The target was the flagellar protein FliS from Sphingomonadales.

Target sequence: MEGASPHRLVSILYEELQNALAGAIRAREGGQDVAANSQMARAKSILAALEAGLDFDRGGTLATTLCGIYRAMQRQLANTPNDVEKLNEVRSGVANLAESWRALVA

Starting binder sequence: MLSKRSQVIFLLGLAKALIRIGELKNLEEVKAFIREYAEDYGFSEEVYQEAVERAKEVLEENQ

Computed backbone of the complex, before any changes:
Amino acid sequence: MEGASPHRLVSILYEELQNALAGAIRAREGGQDVAANSQMARAKSILAALEAGLDFDRGGTLATTLCGIYRAMQRQLANTPNDVEKLNEVRSGVANLAESWRALVA
Amino acid sequence: MLSKRSQVIFLLGLAKALIRIGELKNLEEVKAFIREYAEDYGFSEEVYQEAVERAKEVLEENQ
């Protein structure tokens, strides 16, 4: 994507993360563990990219808060990868972050 | 130059995310979080109070 702003890139990653989590949940509910594991790996990679992309020099308190949120989500995915209720909690949290992100750049 | 509505949505979305993943567990923690951000961004007391009221509803639902 030529010319994508940093804010737009984060929006795309939030959308992709939501998609990966939804896919993992759907696969767990269907008993398709290989597919679920694949979507979980995708979700973990996206969270790592979001964390790596944080700009603490320009982002201040928000960057610190987002770092904490991303790390907490990563821990929850790592600790409870088969728990659909916990996956839904992460998914809901990402949706809430996306809502805040849109409000900030709107 | 965020509108008041956008200011509330911004604060609320962050607070809701933290509540969902268990990082804010009670009203005192929610209030402290939202106050810190409202002060950092220069948002009004009205924005603070509305964000807290809406976050309280999410906290109660998450119980």
């Amino acid at each position: 994507m030529e010319g994508a702003s940093p804010h737009r890139l984060v929006s795309i990653l939030y959308e992709e993360l939501q998609n990966a989590l939804a896919g993992a949940i759907r696969a767990r509910e269907g008993g398709q563990d290989v597919a679920a594991n694949s979507q979980m790996a995708r979700a973990k990679s996206i969270l790592a990219a979001l964390e790596a992309g944080l700009d603490f020099d320009r982002g201040g308190t928000l960057a610190t808060t987002l770092c904490g949120i991303y790390r907490a989500m990563q821990r929850q995915l790592a600790n409870t990868p088969n728990d659909v209720e916990k996956l839904n909690e992460v998914r809901s949290g990402v949706a809430n972050l996306a809502e805040s992100w849109r409000a900030l750049v709107a | 130059m965020l509108s008041k509505r956008s200011q509330v949505i911004f604060l609320l979305g962050l607070a809701k995310a933290l509540i969902r993943i268990g990082e804010l567990k009670n009203l005192e923690e929610v209030k402290a979080f939202i106050r810190e951000y409202a002060e950092d961004y220069g948002f009004s007391e009205e924005v603070y109070q509305e964000a807290v009221e809406r976050a309280k509803e999410v906290l109660e639902e998450n119980q």

All structures and outcomes described here were computed rather than measured, each effect resting on how a modelled interface was rated.

## Design 1: Y41→W

Y41, in the binder's second helix, only grazed target L62. Where Y41→W was made, predicted affinity climbed sharply, and this design became the running best. The tryptophan lay against target L62 and L104 and hydrogen-bonded to T61, although binder Y37 lost its hold on T61 and its hydrogen bond to T65. The larger ring probably reached a hydrophobic patch that tyrosine had left poorly covered.

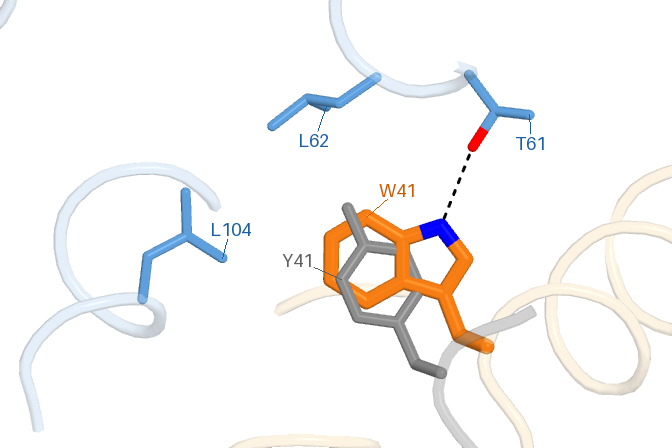
Y41→W beside target T61, L62 and L104, with the old side chain gray, the new one orange and target residues blue. Only one of the repeated predictions is pictured each time, with dashes for its possible hydrogen bonds; the text goes by what most predictions agree on, which may be fewer bonds.

## Design 2: Y37→E

Binder Y37, a turn earlier in that helix, still rested on target T65 and hydrogen-bonded to the backbone of L62. Predicted binding under Y37→E was improved, and the substitution was carried forward. Glutamate hydrogen-bonded to target T65, while binder I21 lost touch with target I69 and binder W41 gave up its bond to T61. A carboxylate may suit this threonine-lined edge better than a second bulky ring.

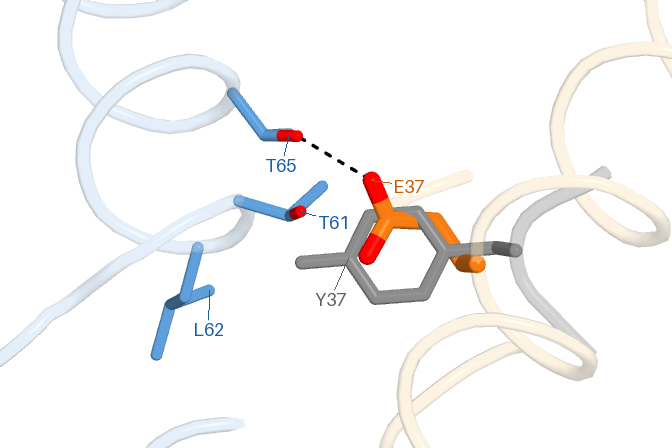
Y37→E beside target T61, L62 and T65.

## Design 3: L2→I + G13→S + L14→I + K16→S

Binder L2, in the opening loop, touched target L104. In the first helix, G13 and L14 formed backbone hydrogen bonds with target S100, L14 also touched L62, and K16 met N96 and formed a salt bridge with E99. With these substitutions in place, the binder was predicted to underperform the running best by a wide margin. No reliable binding arrangement emerged, so the loss could not be traced to any one change.

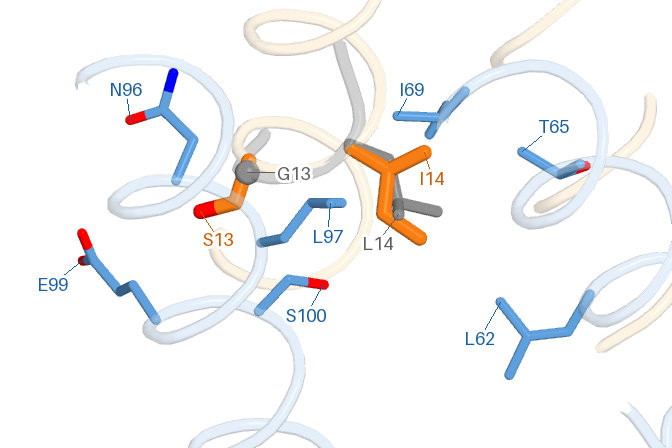
L14→I and G13→S among target L62, N96, E99, S100 and nearby residues.

## Design 4: R20→A

R20, in the binder's first helix, lay against target S92 and G93. R20→A likely left complex formation unaffected and was not retained. Alanine still reached S92; elsewhere, binder I9 gained contact with target E99 and the backbone bonds from binder G13 and L14 to target S100 disappeared. The long, charged side chain apparently contributed little overall.

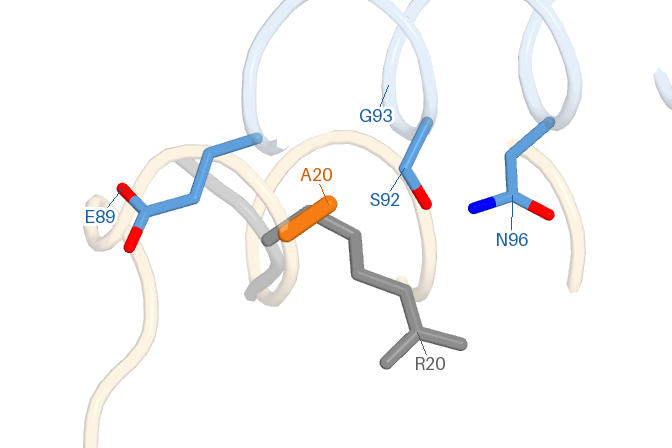
R20→A beside target E89, S92, G93 and N96.

## Design 5: L2→M + I9→H + G13→T + R20→Q

Binder L2 touched target L104, while along the first helix I9 met A103, G13 bonded to S100, and R20 lay on S92 and G93. Where these substitutions were made, modelled affinity fell steeply. Methionine kept L104, glutamine kept S92, and threonine engaged E99 and S100, but histidine only brushed E99 and A103. Binder L14 shifted from target S100 to T65, and binder K16 lost its salt bridge. Larger side chains at positions 9 and 13 may have fitted poorly together, though neither was tested alone.

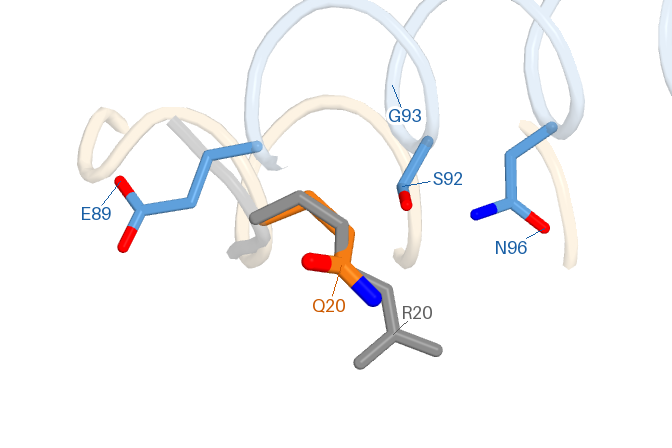
R20→Q beside target E89, S92, G93 and N96.

## Design 6: E53→S

E53, in the binder's third helix, had no lasting contact with the target. Computed binding under E53→S was preserved, and the running best stood. Serine was equally uninvolved, as would be expected away from the interface.

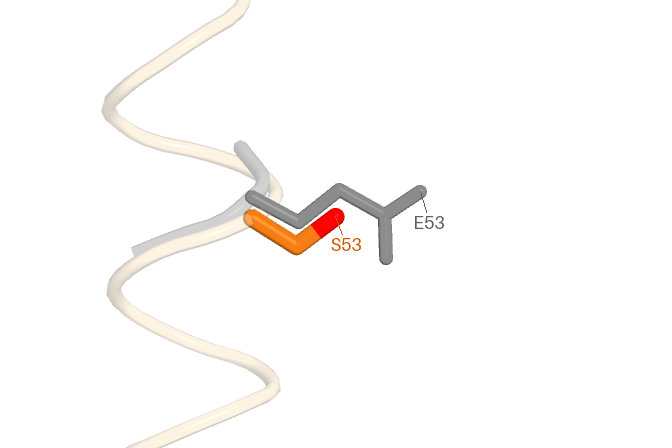
E53→S, with no target residue near enough to be drawn.

## Design 7: I9→T + G13→S + L18→Q + V58→A

In the binder's first helix, I9 touched target A103, G13 bonded through the backbone to S100, and L18 rested on I69; binder V58, in the third helix, lay off the interface. With this set in place, the binder was predicted to outperform the running best, and replaced it. Threonine touched E99 and A103, serine met S100 and hydrogen-bonded to E99, glutamine kept I69, and alanine remained out of contact. Binder R20 gained a hydrogen bond to target S92, and binder A17 reached N96.

Small hydroxyl side chains plausibly suited the surface around target E99, although G13→S had also been part of design 3 and could not be credited alone. The shift of binder L14 and the loss of the K16 salt bridge both recurred, so neither was enough to explain design 5.

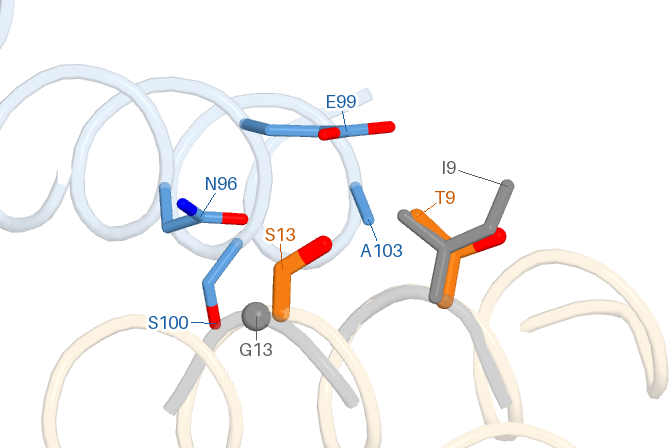
G13→S and I9→T beside target N96, E99, S100 and A103.

## Design 8: S6→W + Q18→F + R20→S + I21→L

Along the binder's first helix, S6 skimmed target A103, Q18 touched I69, R20 engaged S92 and G93, and I21 rested on M73. These substitutions likely disfavored complex formation strongly. The binder could not be placed with confidence. The added aromatic rings may have crowded the interface, but there were no dependable contacts to confirm this.

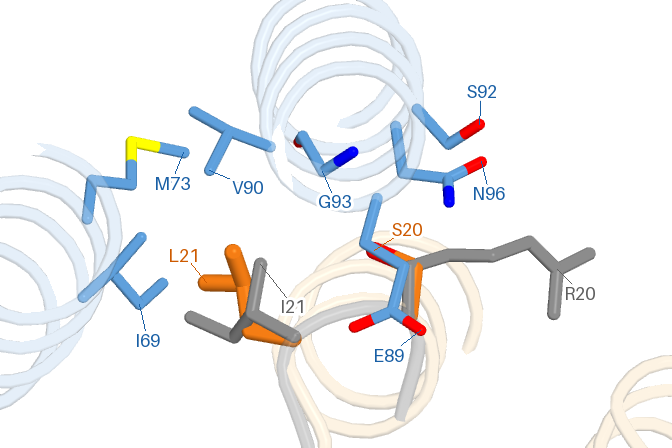
I21→L and R20→S near target I69, M73, V90, S92 and neighboring residues.

## Design 9: F10→L + L14→M + I21→Q + D40→E

Binder F10 lay against target L62, S100 and L104, with a backbone bond to S100. Binder L14 touched target T65, I21 touched M73, and D40, in the second helix, hydrogen-bonded to T61. Where all four were replaced, expected affinity dropped markedly. The modelled binding position was uncertain, and disturbing several hydrophobic contacts at once was only a possible explanation.

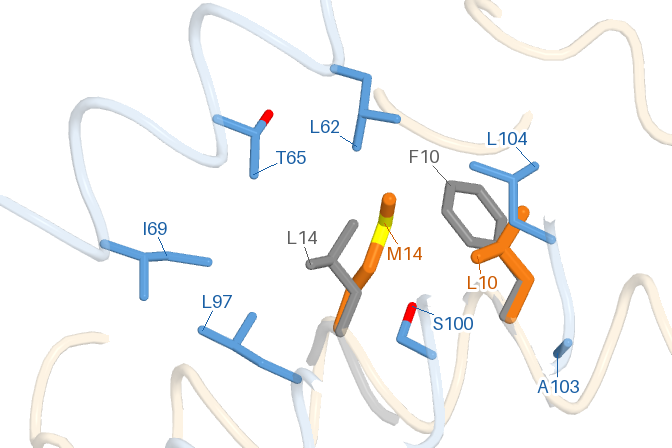
L14→M and F10→L, laid onto the earlier design's pose, near target L62, T65, S100, L104 and their neighbors.

## Design 10: F10→A

Binder F10, which spanned target L62, S100 and L104, was next changed alone. Predicted binding under F10→A was severely impaired, and the substitution was not kept. No convincing complex was obtained. With the surrounding binder residues as they then stood, removing the ring probably left a gap that nothing compensated for.

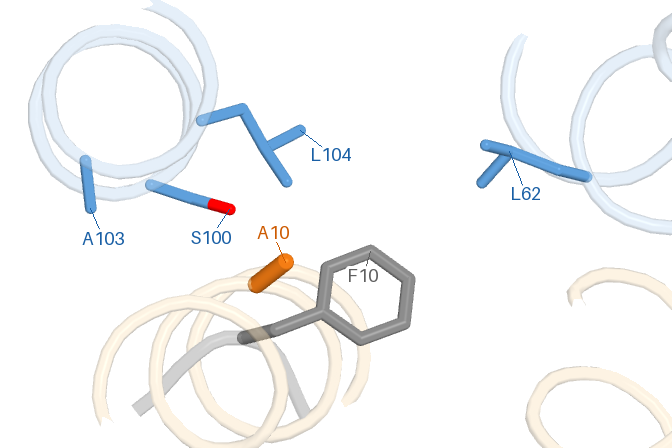
F10→A beside target L62, S100, A103 and L104.

## Design 11: T9→N + F10→E + F33→D + E37→K

Binder T9 touched target E99 and A103, and F10 covered L62, S100 and L104. In the binder's second helix, F33 rested on target T65 and E37 hydrogen-bonded to it. With these substitutions in place, the binder was predicted to fall far short of the running best. N9 and D33 made no sustained contact, and binder L2 lost target L104. E10 hydrogen-bonded to target S100 and touched L104 but not L62, while K37 kept a bond to T65. Placing a charge beside the target's leucines may have been costly, as may the loss of the rings.

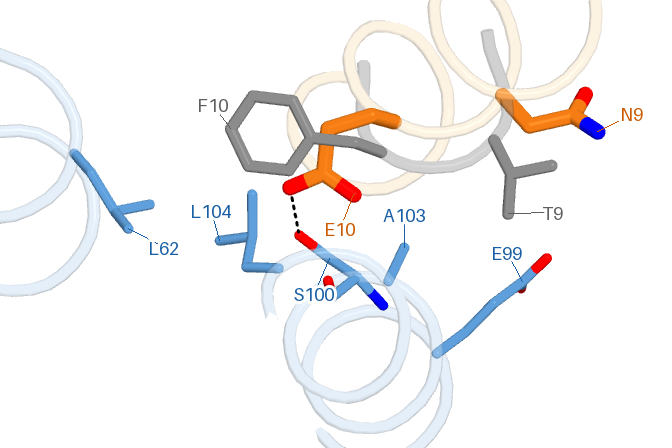
F10→E and T9→N beside target L62, E99, S100, A103 and L104.

## Design 12: I21→L

I21, late in the binder's first helix, rested on target M73. I21→L likely disfavored complex formation, and isoleucine stayed. Leucine kept M73 and also reached target V90, so the contacts did not explain the decline. The site may be sensitive to where a side chain branches.

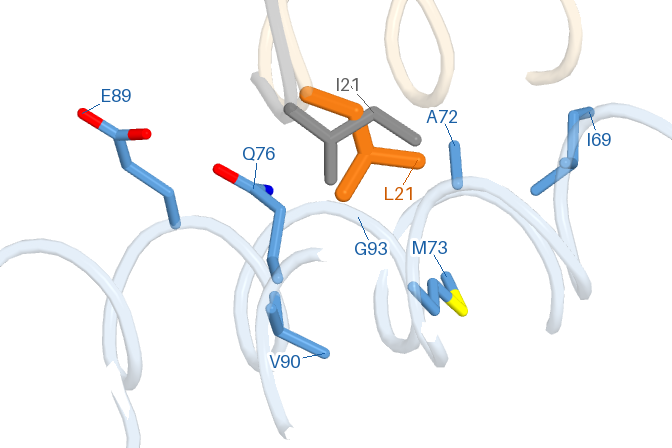
I21→L among target I69, A72, M73, V90 and nearby residues.

## Design 13: E23→G

E23, in the loop after the binder's first helix, touched target A72 and formed a salt bridge with R75. Where E23→G was made, predicted affinity fell a long way, and the binder had no well-defined placement. Glycine removed the entire side chain and probably loosened the loop, so the loss could not be assigned to charge alone.

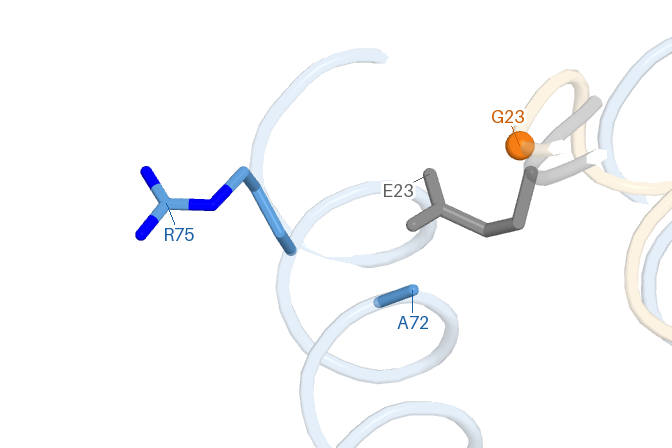
E23→G beside target A72 and R75.

## Design 14: Q18→A + R20→D + I21→P + F33→H

Binder Q18 touched target I69, R20 engaged S92 and G93, I21 met M73, and F33 lay on T65. Modelled binding under these substitutions was greatly impaired, with no trustworthy arrangement of the complex. Proline could have distorted the first helix, and aspartate could have been repelled by target E89, but neither effect was isolated.

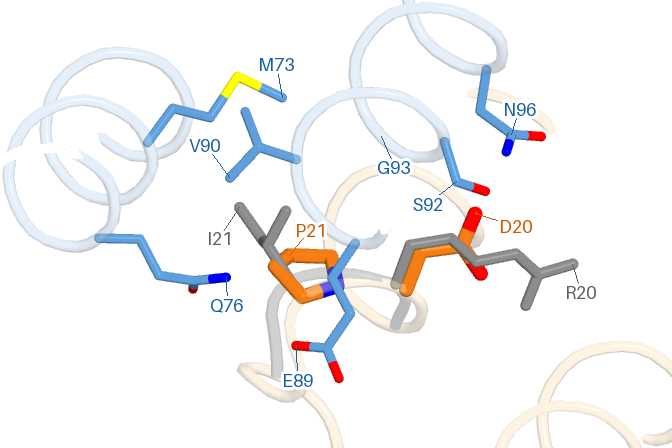
I21→P and R20→D, laid onto the earlier design's pose, near target M73, E89, V90, S92 and their neighbors.

## Design 15: L2→M + S13→A + L14→A + R20→K

Binder L2 touched target L104, S13 met S100 and hydrogen-bonded to E99, L14 touched T65, and R20 hydrogen-bonded to S92. With these replaced, the binder was expected to underperform the running best badly. Its position on the target was unresolved. The alanines removed a hydroxyl and hydrophobic bulk from the middle of the binding helix, either of which may have mattered.

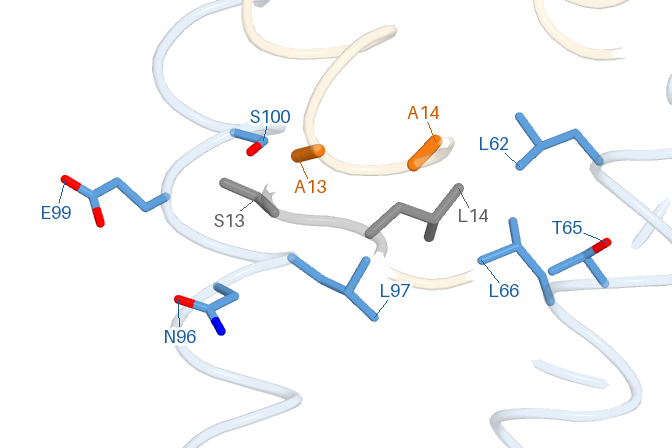
L14→A and S13→A among target L62, T65, E99, S100 and nearby residues.

## Design 16: S6→N + F10→A + S13→N + R20→A

On the binder's first helix, S6 grazed target A103, F10 spanned L62, S100 and L104, S13 engaged E99 and S100, and R20 bonded to S92. Together, these substitutions likely favored complex formation, and they were retained. N6 settled against target A103, A10 kept L104 and the backbone bond to S100, and A20 touched S92. N13 hydrogen-bonded to target N96 while touching E99 and S100. Binder L14 regained target S100, whereas binder E23 lost its salt bridge.

F10→A, so damaging alone, was thus accommodated in this combination. The asparagines may have supported the helix on either side of the missing ring, though no single substitution could be given the credit.

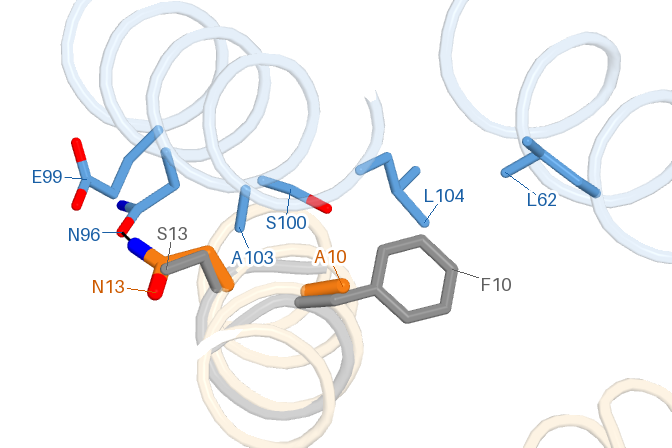
F10→A and S13→N beside target L62, N96, E99, S100, A103 and L104.

## What the predictions favored

Design 16 was the best overall, with a confidently modelled interface and predicted binding far better than that of the starting binder. It carried S6→N + I9→T + F10→A + G13→N + L18→Q + R20→A + Y37→E + Y41→W + V58→A.

Final binder sequence: MLSKRNQVTALLNLAKAQIAIGELKNLEEVKAFIREEAEDWGFSEEVYQEAVERAKEALEENQ

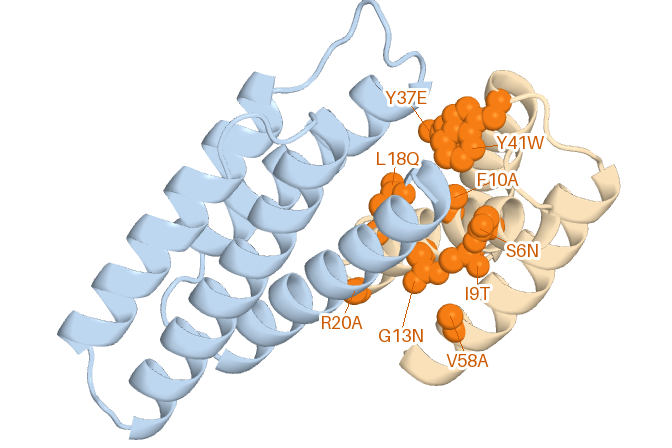
The final complex, with the target pale blue, the binder pale orange and side chains that differ from the start as orange spheres.

The predictions favored a large aromatic at binder position 41, over target L62 and L104, and glutamate at 37, bonding to T61 and T65 alongside binder D40. Along the first helix, they favored modest polar side chains at 6, 9 and 13, facing target N96, E99, S100 and A103, though the evidence came only from combinations. Position 10 needed its phenylalanine until other positions on that helix changed with it. Isoleucine was preferred to leucine at binder position 21, against target M73, and glutamate to glycine at 23, beside A72, even though its salt bridge proved dispensable. Binder positions 20 and 53 tolerated smaller side chains.

Binder L2, L14 and F33 were replaced only in combinations that fared poorly, so keeping them was the cautious reading. The predictions argued against removing the ring at 10 in isolation or putting glycine at 23, and, less certainly, against charge beside the target's leucines and proline or added aromatic bulk in the first helix.